# Nanobody design against a FecR domain-containing protein

The surface covered by this nanobody consisted mostly of beta strands, together with adjoining loops, on a FecR protein domain-containing protein from Candidatus Lambdaproteobacteria. It mixed small hydrophobic side chains with polar and charged ones.

Target sequence, possibly a single domain of the protein: MRQLLTAFFGLVVTAQSVFAAPKIATLVLLDPVVQVIRSGKVLDIHKQETEIFGSDRIETGPEGKAKLAFENGDVVYLGPNSAVDLSAEQGKEAMKIDLNLTGKLRALVNRRPDRSFQVRTVNAVVGVKGTDFVVEEAASQTRVATFNGLVALASAQNGQSVDVPAGKQGAISPSGEVMPLTEIAGDILSGVEIAGKKLSIEEAAGSKVAP

Starting nanobody: QVQLVESGGGLVQAGGSLRLSCAVSGRTSDIRAYGWFRQAPGKEREFVAGINVAVDKTYVADSAKGRFTISRDNAKNSVYLQMDSLKPEDTALYYCAAVRRSTGVYGLRPEDFYYWGQGTQVTVSS

The two are predicted to dock like this:
């Protein structure tokens, strides 16, 4: 008998002092088929409300619906079959919020001079101040419908742009061409309906609007 | 009622750098885009770089990608073109341009811009 094999070790304790992105929103599940991905991992969501941080990804399934209530009072509704990657940077005067979208969302963005709020799709950049609007990306086409305020719609590919006023819809084709404005399509609200559409916009924004 | 004044042009060796500045004055609150254009003798005016102010997105012509950067300073009402790795074919008169709010589609072609500076000469020697 025999050589002694000595095995070491040893609990390895790693200190994980990682600078975390700030909380930017609260996720409210409107339908349970919703996932949050953080640092490449799917979170185990057991609560109706979940804290959302910069750089989180939210995904909805075929019947999934979610509400993001941002700290600044902005509200985003994410429709079914959709995904959004959040990017948030704390600036000196304002937080810059970018949403990278596949699928459909509706946003109610407060009118604020110190706010940068943008939605990006594969072929478009959508900039807003004080608006209620829908953005939908499907098959590399982007549609934008404006219900209140003014939306800037820019092609990511060729630099063409158009302003989309309230009551109008804009689009960017799969080739990156900005299309002429149209009336709002009847189907644009599908999956992102808010009860009492015209009146509930004020209630859904998360801030009290003076009568 | 927008005025644009370019500066920072001059003579530079190939491989060198220049920074062009565009001082913007007048009614600036409705400006939707700024652009830098250039025109060499006997050639048409061509797009170099642009910025859509409403969505803070920049665009650079293929001939200038990786070498030129457009930027903006809101506090100084100024637009800049940083030009690095300059080549003799970059020799041209460089113009700053702006477009204000529009009811139609606008792009980054010379005909999409209504306000123009007088230009600043850039000469790149070999």
């Amino acid at each position: 008998m025999r050589q002694l094999l000595t095995a070491f070790f040893g609990l390895v304790v790693t200190a994980q002092s990682v600078f975390a992105a700030p909380k930017i929103a609260t996720l409210v599940l409107l339908d349970p088929v919703v996932q949050v991905i953080r640092s490449g991992k799917v979170l185990d969501i057991h609560k109706q409300e979940t804290e959302i941080f910069g750089s989180d990804r939210i995904e909805t399934g075929p019947e999934g619906k979610a509400k993001l209530a941002f700290e600044n009072g902005d509200v985003v509704y994410l429709g079914p079959n959709s995904a959004v990657d959040l990017s948030a940077e704390q600036g000196k005067e304002a937080m810059k919020i970018d949403l990278n979208l596949t699928g459909k969302l509706r946003a109610l963005v407060n009118r604020r001079p110190d706010r940068s709020f943008q939605v990006r799709t594969v072929n478009a950049v959508v900039g807003v101040k004080g608006t209620d609007f829908v953005v939908e990306e499907a098959a590399s086409q982007t549609r934008v419908a404006t219900f209140n305020g003014l939306v800037a719609l820019a092609s990511a590919q060729n630099g063409q742009s158009v302003d989309v006023p309230a009551g109008k819809q804009g689009a960017i084709s799969p080739s990156g061409e900005v299309m002429p404005l149209t009336e709002i399509a009847g189907d644009i609200l599908s999956g992102v309906e808010i009860a009492g559409k015209k009146l509930s916009i004020e209630e859904a924004a998360g801030s009290k609007v003076a009568p | 009622q927008v005025q644009l004044v370019e500066s920072g042009g001059g003579l530079v060796q190939a491989g060198g750098s220049l920074r062009l500045s565009c001082a913007v004055s007048g009614r600036t609150s409705d400006i939707r885009a700024y652009g830098w254009f250039r025109q060499a003798p006997g050639k048409e005016r061509e797009f170099v770089a642009g910025i859509n102010v409403a969505v803070d997105k920049t665009y650079v012509a293929d001939s200038a990608k990786g070498r030129f950067t457009i930027s903006r300073d809101n506090a100084k009402n100024s637009v800049y073109l940083q030009m690095d790795s300059l080549k003799p074919e970059d020799t041209a008169l460089y113009y700053c341009a702006a477009v204000r709010r529009s009811t139609g589609v606008y792009g980054l072609r010379p005909e999409d811009f209504y306000y123009w500076g007088q230009g600043t000469q850039v000469t790149v020697s070999s």

All structures and outcomes here were computed rather than measured, so each statement about binding is a prediction from a computational model of the interface. Residues are numbered sequentially along each chain, without an antibody numbering scheme.

At the start, Arg32 in the binder's CDR1 formed a salt bridge with target Asp163. CDR2 reached target residues including Gln118, Val125 and Ala156, while CDR3 lay along the target from Gly159 to Val162 and touched Val178.

Mutant 1. The binder received isoleucine in place of Ala54 in CDR2 and threonine in place of Ser102 in CDR3. The alanine had only grazed target Gly127 and Ala152, and the serine had grazed Asp163. The calculation favored the pair, and both mutations were carried forward. Ile54 rested against target Ala152, Thr102 remained in light contact with Asp163, and binder Arg101 gained a salt bridge to that aspartate. A larger hydrophobic side chain may have filled space above the small target alanine, but neither mutation was tested alone.

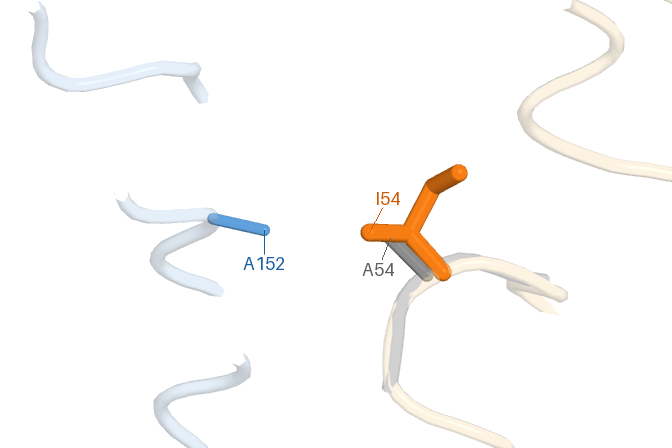
Isoleucine in place of Ala54 beside target Ala152, with the old side chain in gray, the new one in orange and the target in blue. Dashes in these pictures mark polar contacts in a single prediction; a bond that most other predictions lack is treated as absent in the text.

Mutant 2. Aspartate was put in place of Asn52, a CDR2 residue that by then made only faint contact with target Ala154 and Ser161. The mutant was predicted to bind much more tightly and became the best design so far. Asp52 touched the same residues just as faintly, but contacts shifted elsewhere. Binder Arg32 settled against target Ala152 and hydrogen-bonded to the backbone of Leu153 and Val162. Binder Lys57 lost its packing against target Val125 and Ala156, and binder Tyr59 lost its hydrogen bond to the Ser155 backbone. The benefit was probably indirect, with the new negative charge perhaps helping to position Arg32.

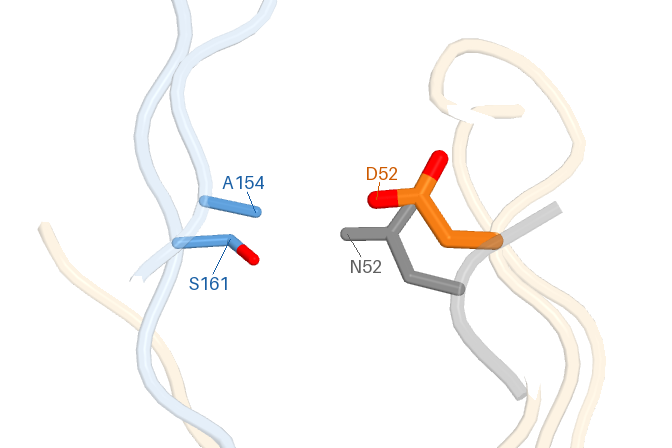
Aspartate in place of Asn52, with target Ala154 and Ser161.

Mutant 3. CDR3 took alanine in place of Gly104, which had brushed target Ser161 and Val162. The calculation strongly disfavored the change, and glycine stayed. No reliable bound arrangement emerged, so there were no new contacts to interpret. The loop may have lacked room for even a methyl group, or needed a backbone shape that glycine adopts most easily.

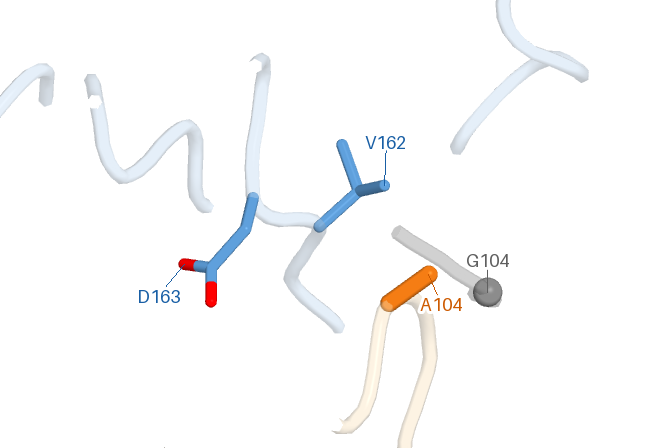
Alanine in place of Gly104, with target Val162 and Asp163.

Mutant 4. Glutamate went in place of Tyr106 in CDR3. The tyrosine had lain against target Ser161, with a hydrogen bond joining their main chains. This mutant was predicted to bind far more weakly and was dropped. Its position on the target was uncertain. Loss of the ring's packing and a negative charge brought near target Asp163 were both plausible causes.

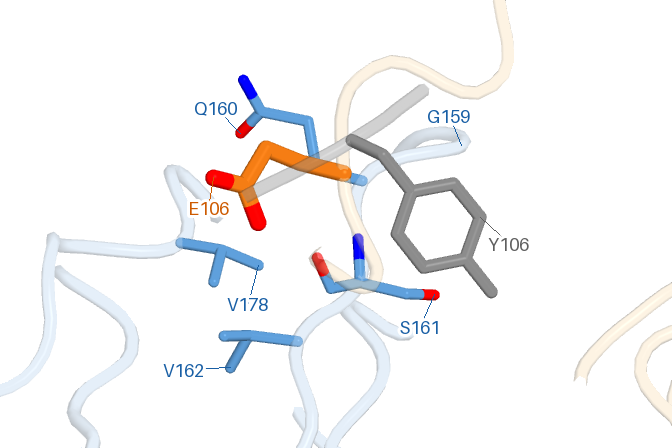
Glutamate in place of Tyr106, overlaid on the earlier design's pose, with target Gly159 to Val162 and Val178.

Mutant 5. The mutation was proline in place of Gly107, a CDR3 residue that had skimmed target loop residues Gly159 and Gln160. It was heavily disfavored by the calculation and was not kept. The nanobody could not be placed with confidence. Proline restricts the backbone and removes its amide hydrogen, which may have disturbed the adjacent pairing of binder Tyr106 with target Ser161.

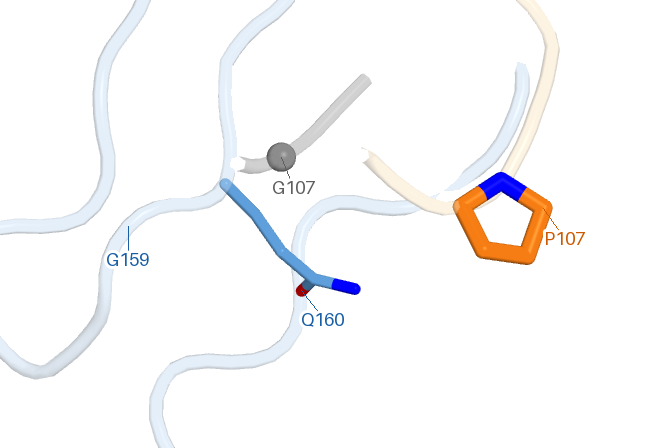
Proline in place of Gly107, overlaid on the earlier design's pose, with target Gly159 and Gln160.

Mutant 6. CDR2 received alanine in place of Asp52 and glutamine in place of Lys57. The aspartate had lightly touched target Ala154 and Ser161, and the lysine had done the same with Ser155 and Ala156. Predicted binding was weaker, and neither mutation was retained. Ala52 had no consistent target contact, while Gln57 hydrogen-bonded to target Arg120. Binder Arg32 lost the packing and backbone hydrogen bonds it had gained in mutant 2. That fitted a supporting role for Asp52, although the glutamine could have shared in the loss.

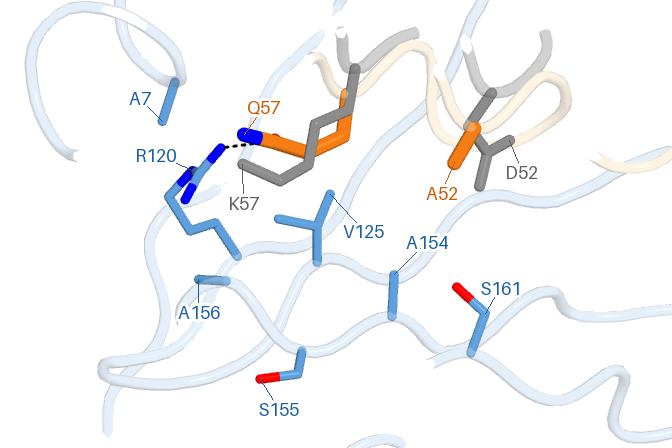
Alanine in place of Asp52 and glutamine in place of Lys57, with target residues including Arg120, Ala154, Ser155, Ala156 and Ser161.

Mutant 7. Asparagine was tried in place of Tyr106, the binder's packing and main-chain partner for target Ser161. The mutant was predicted to bind much more weakly, so tyrosine remained. The model offered no dependable complex. Because asparagine is neutral, charge repulsion could not explain both this result and the glutamate one. The position more likely needed a side chain long enough to lie across the target strand.

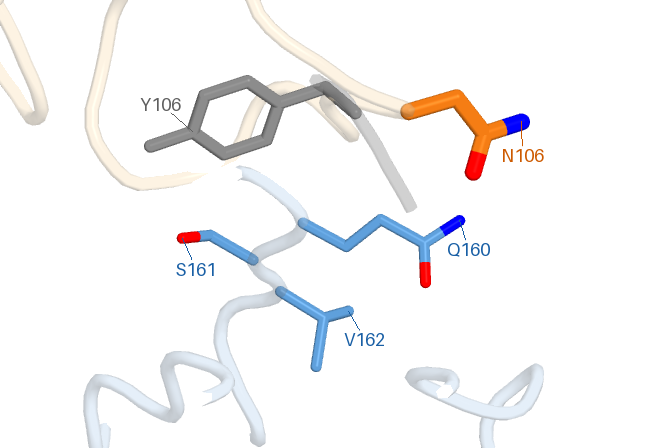
Asparagine in place of Tyr106, overlaid on the earlier design's pose, with target Gln160, Ser161 and Val162.

Mutant 8. This mutant had glycine in place of Lys57, whose contact from CDR2 with target Ser155 and Ala156 had been marginal. The calculation disfavored it, and lysine was kept. Gly57 made no lasting contact with the target. So small a change in contacts hardly explained the result, though a more flexible loop or the missing charge may have mattered.

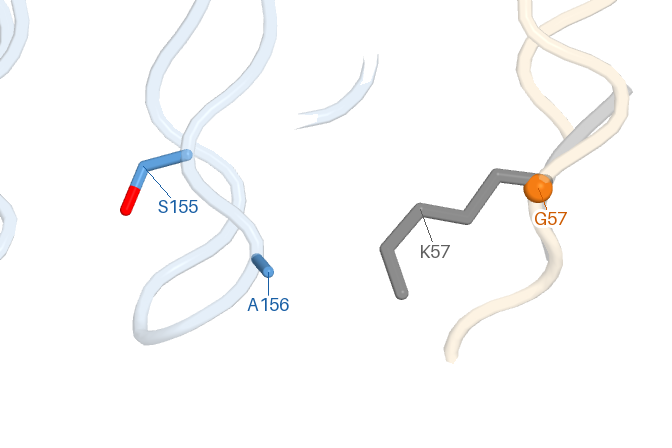
Glycine in place of Lys57, with target Ser155 and Ala156.

Mutant 9. Arginine went in place of Thr102 in CDR3, which in the best design so far hydrogen-bonded through its backbone to target Asp163. Predicted binding was essentially unchanged, and threonine stayed. Arg102 preserved the same bonds, while binder Ile54 lost its packing against target Gly127. The position appeared to work through its main chain, which would explain its tolerance of such different side chains.

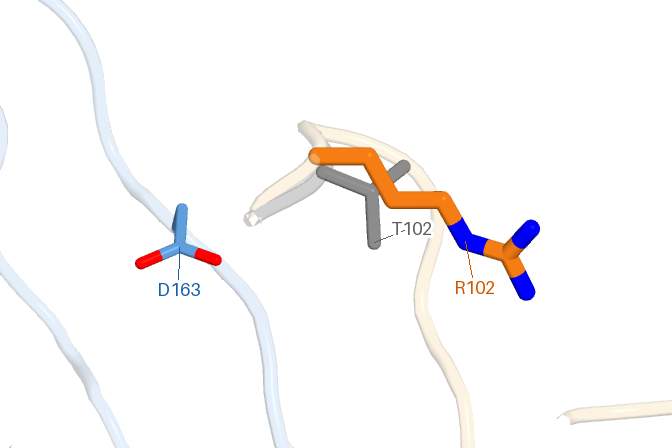
Arginine in place of Thr102, with target Asp163.

Mutant 10. CDR3 received leucine in place of Arg101 and valine in place of Thr103. The arginine had lain against target Leu150 and Asp163, hydrogen-bonding to the backbone of the former and forming a salt bridge with the latter. The threonine had rested on target Pro165 and Leu181. The pair was strongly disfavored by the calculation and was discarded. No trustworthy binding geometry was found. Leucine could not supply the arginine's polar interactions, a likely cost, but the valine's effect could not be separated from it.

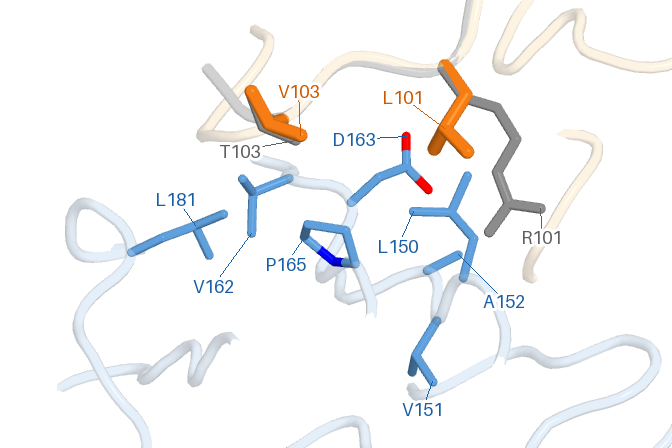
Leucine in place of Arg101 and valine in place of Thr103, overlaid on the earlier design's pose, with target residues including Leu150, Asp163, Pro165 and Leu181.

Mutant 11. Alanine in place of Arg32 in CDR1 was combined with serine in place of Arg101 in CDR3. Both arginines had formed salt bridges with target Asp163 and hydrogen bonds to nearby target backbone. The mutant was predicted to bind far more weakly, and the arginines were retained. How it would sit on the target was unresolved. The short, neutral replacements presumably dismantled the polar network around Asp163, though the share due to each was unknown.

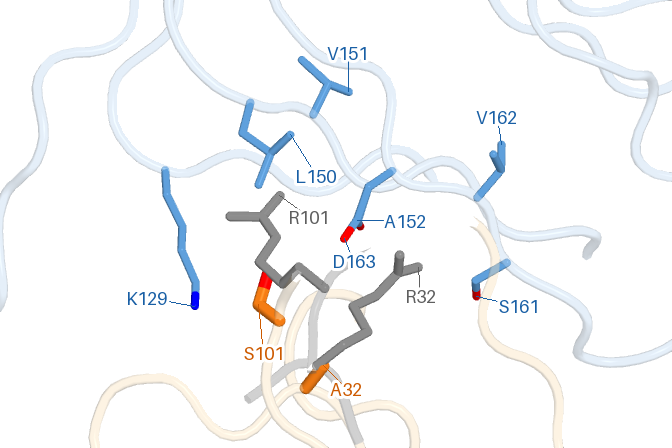
Alanine in place of Arg32 and serine in place of Arg101, with target residues including Leu150, Ala152, Val162 and Asp163.

Mutant 12. CDR3 took arginine in place of Tyr106, which still lay against target Ser161 and paired with its backbone. This mutant was predicted to bind more tightly and became the best design so far. Arg106 kept the main-chain bond, added a hydrogen bond to Ser161 and formed a salt bridge with target Asp163. Packing was lost between binder Ile54 and target Gly127, and between binder Val105 and target Gln160. Arginine probably offered the reach that glutamate and asparagine lacked, along with a complementary charge that tyrosine could not provide.

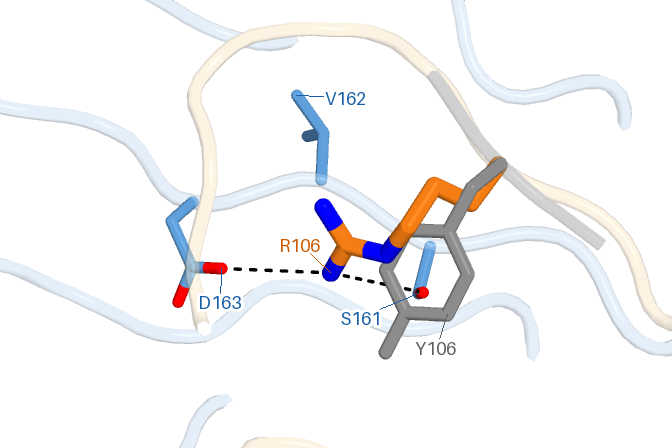
Arginine in place of Tyr106, with target Ser161, Val162 and Asp163.

Mutant 13. Threonine was put in place of Val105, a CDR3 residue nestled against target Val162 and Val178. The calculation disfavored the mutation, and valine stayed. Thr105 remained packed against Val178 alone, although binder Ile54 and Val55 gained contact with target Gly127 and Ala154, respectively. Threonine has nearly the shape of valine, so the likely cost was a hydroxyl group on a hydrophobic patch.

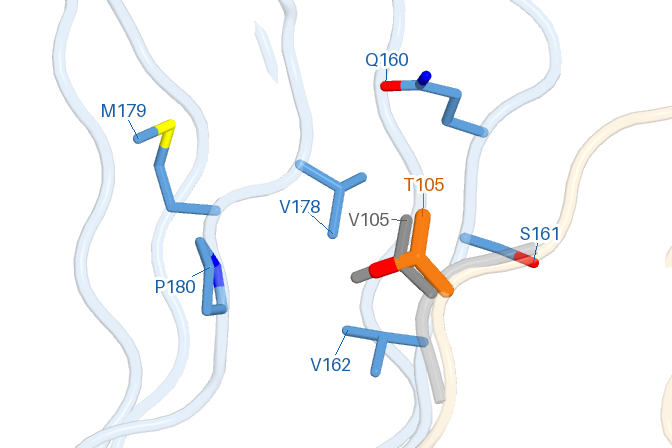
Threonine in place of Val105, with target Gln160 to Val162 and Val178 to Pro180.

Mutant 14. The binder received aspartate in place of Gly104 and glutamate in place of Gly107. These CDR3 glycines had made glancing contact with the target between Gly159 and Val162. Predicted binding was much weaker, and both mutations were dropped. The complex could not be modelled reliably. Added bulk, reduced backbone freedom or negative charge near target Asp163 could each have contributed, and the earlier neutral replacements suggested that losing either glycine was costly in itself.

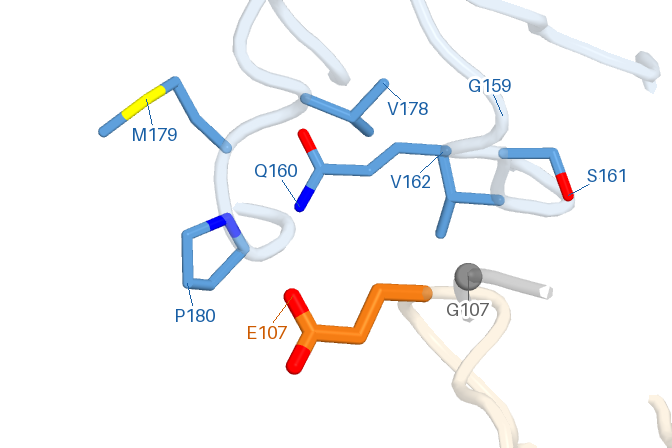
Glutamate in place of Gly107, with target Gly159 to Val162 and Val178 to Pro180.

Mutant 15. Arginine was tried in place of Leu108 in CDR3, which had covered target Gly159. The mutant was predicted to bind more weakly and was set aside. Arg108 only brushed target Asn158 and Gly159. Leucine probably fitted better over the exposed backbone of the glycine, and the arginine found no acidic partner here.

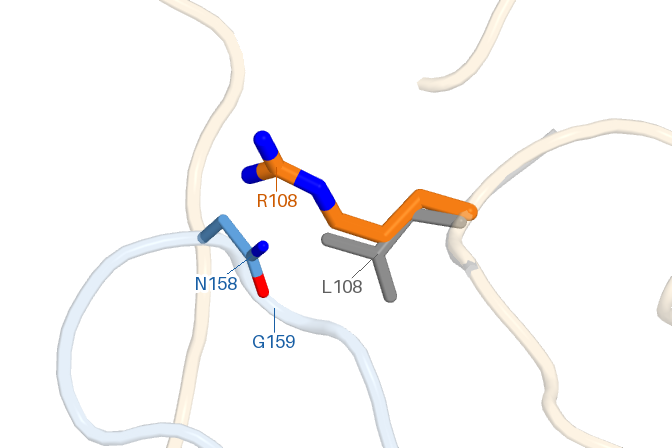
Arginine in place of Leu108, with target Asn158 and Gly159.

Mutant 16. Serine went in place of Val105, the CDR3 side chain seated on target Val162 and Val178. The calculation strongly disfavored it, and valine was again retained. Ser105 made only slight contact with target Gln160, Ser161, Val162 and Val178. New packing of binder Ile54 against target Gly127 and binder Val55 against target Val126 did not compensate. The decline from valine to threonine to serine suggested that this position depended on nonpolar bulk.

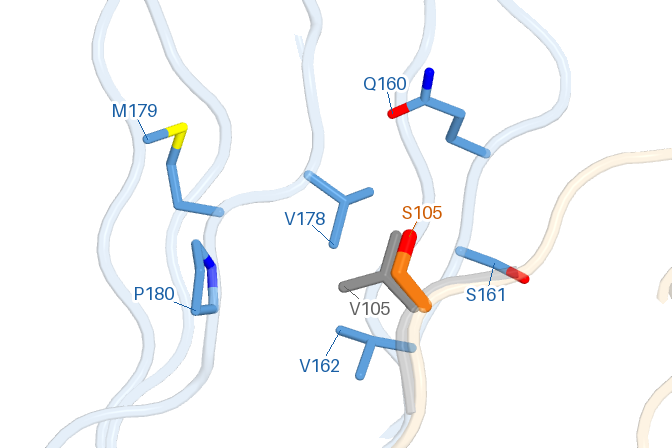
Serine in place of Val105, with target Gln160 to Val162 and Val178 to Pro180.

The best design overall was mutant 12, with aspartate in place of Asn52, isoleucine in place of Ala54, threonine in place of Ser102 and arginine in place of Tyr106. It was predicted to bind much more tightly than the starting nanobody, and its interface was modelled with confidence.

Final nanobody: QVQLVESGGGLVQAGGSLRLSCAVSGRTSDIRAYGWFRQAPGKEREFVAGIDVIVDKTYVADSAKGRFTISRDNAKNSVYLQMDSLKPEDTALYYCAAVRRTTGVRGLRPEDFYYWGQGTQVTVSS

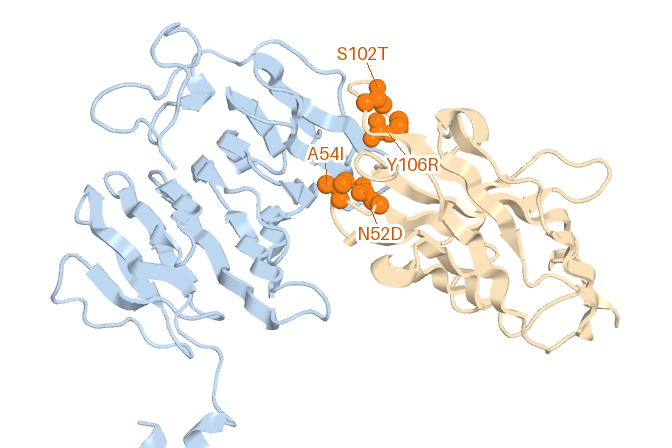
The whole final complex, with the target in pale blue, the binder in pale orange and the side chains that differ from the start as orange spheres.

The predictions favored a binder that paired its CDR3 backbone with the target strand from Ser161 to Asp163 and surrounded Asp163 with arginines, at binder positions 32, 101 and 106. Aspartate was preferred at binder position 52, probably as support for Arg32. Nonpolar side chains suited the flanking surfaces, with binder Val105 on target Val162 and Val178, and binder Leu108 over target Gly159. Binder Ile54 and Thr103 also packed against the target, though neither position was varied alone. Position 102 bonded through its backbone and accepted threonine or arginine.

The predictions argued against shorter polar or acidic side chains at binder position 106, small polar ones at 105, arginine at 108, glycine at 57, and removing Arg32 and Arg101 together. They also favored keeping binder Gly104 and Gly107, which made little contact with the target yet tolerated none of the replacements tried.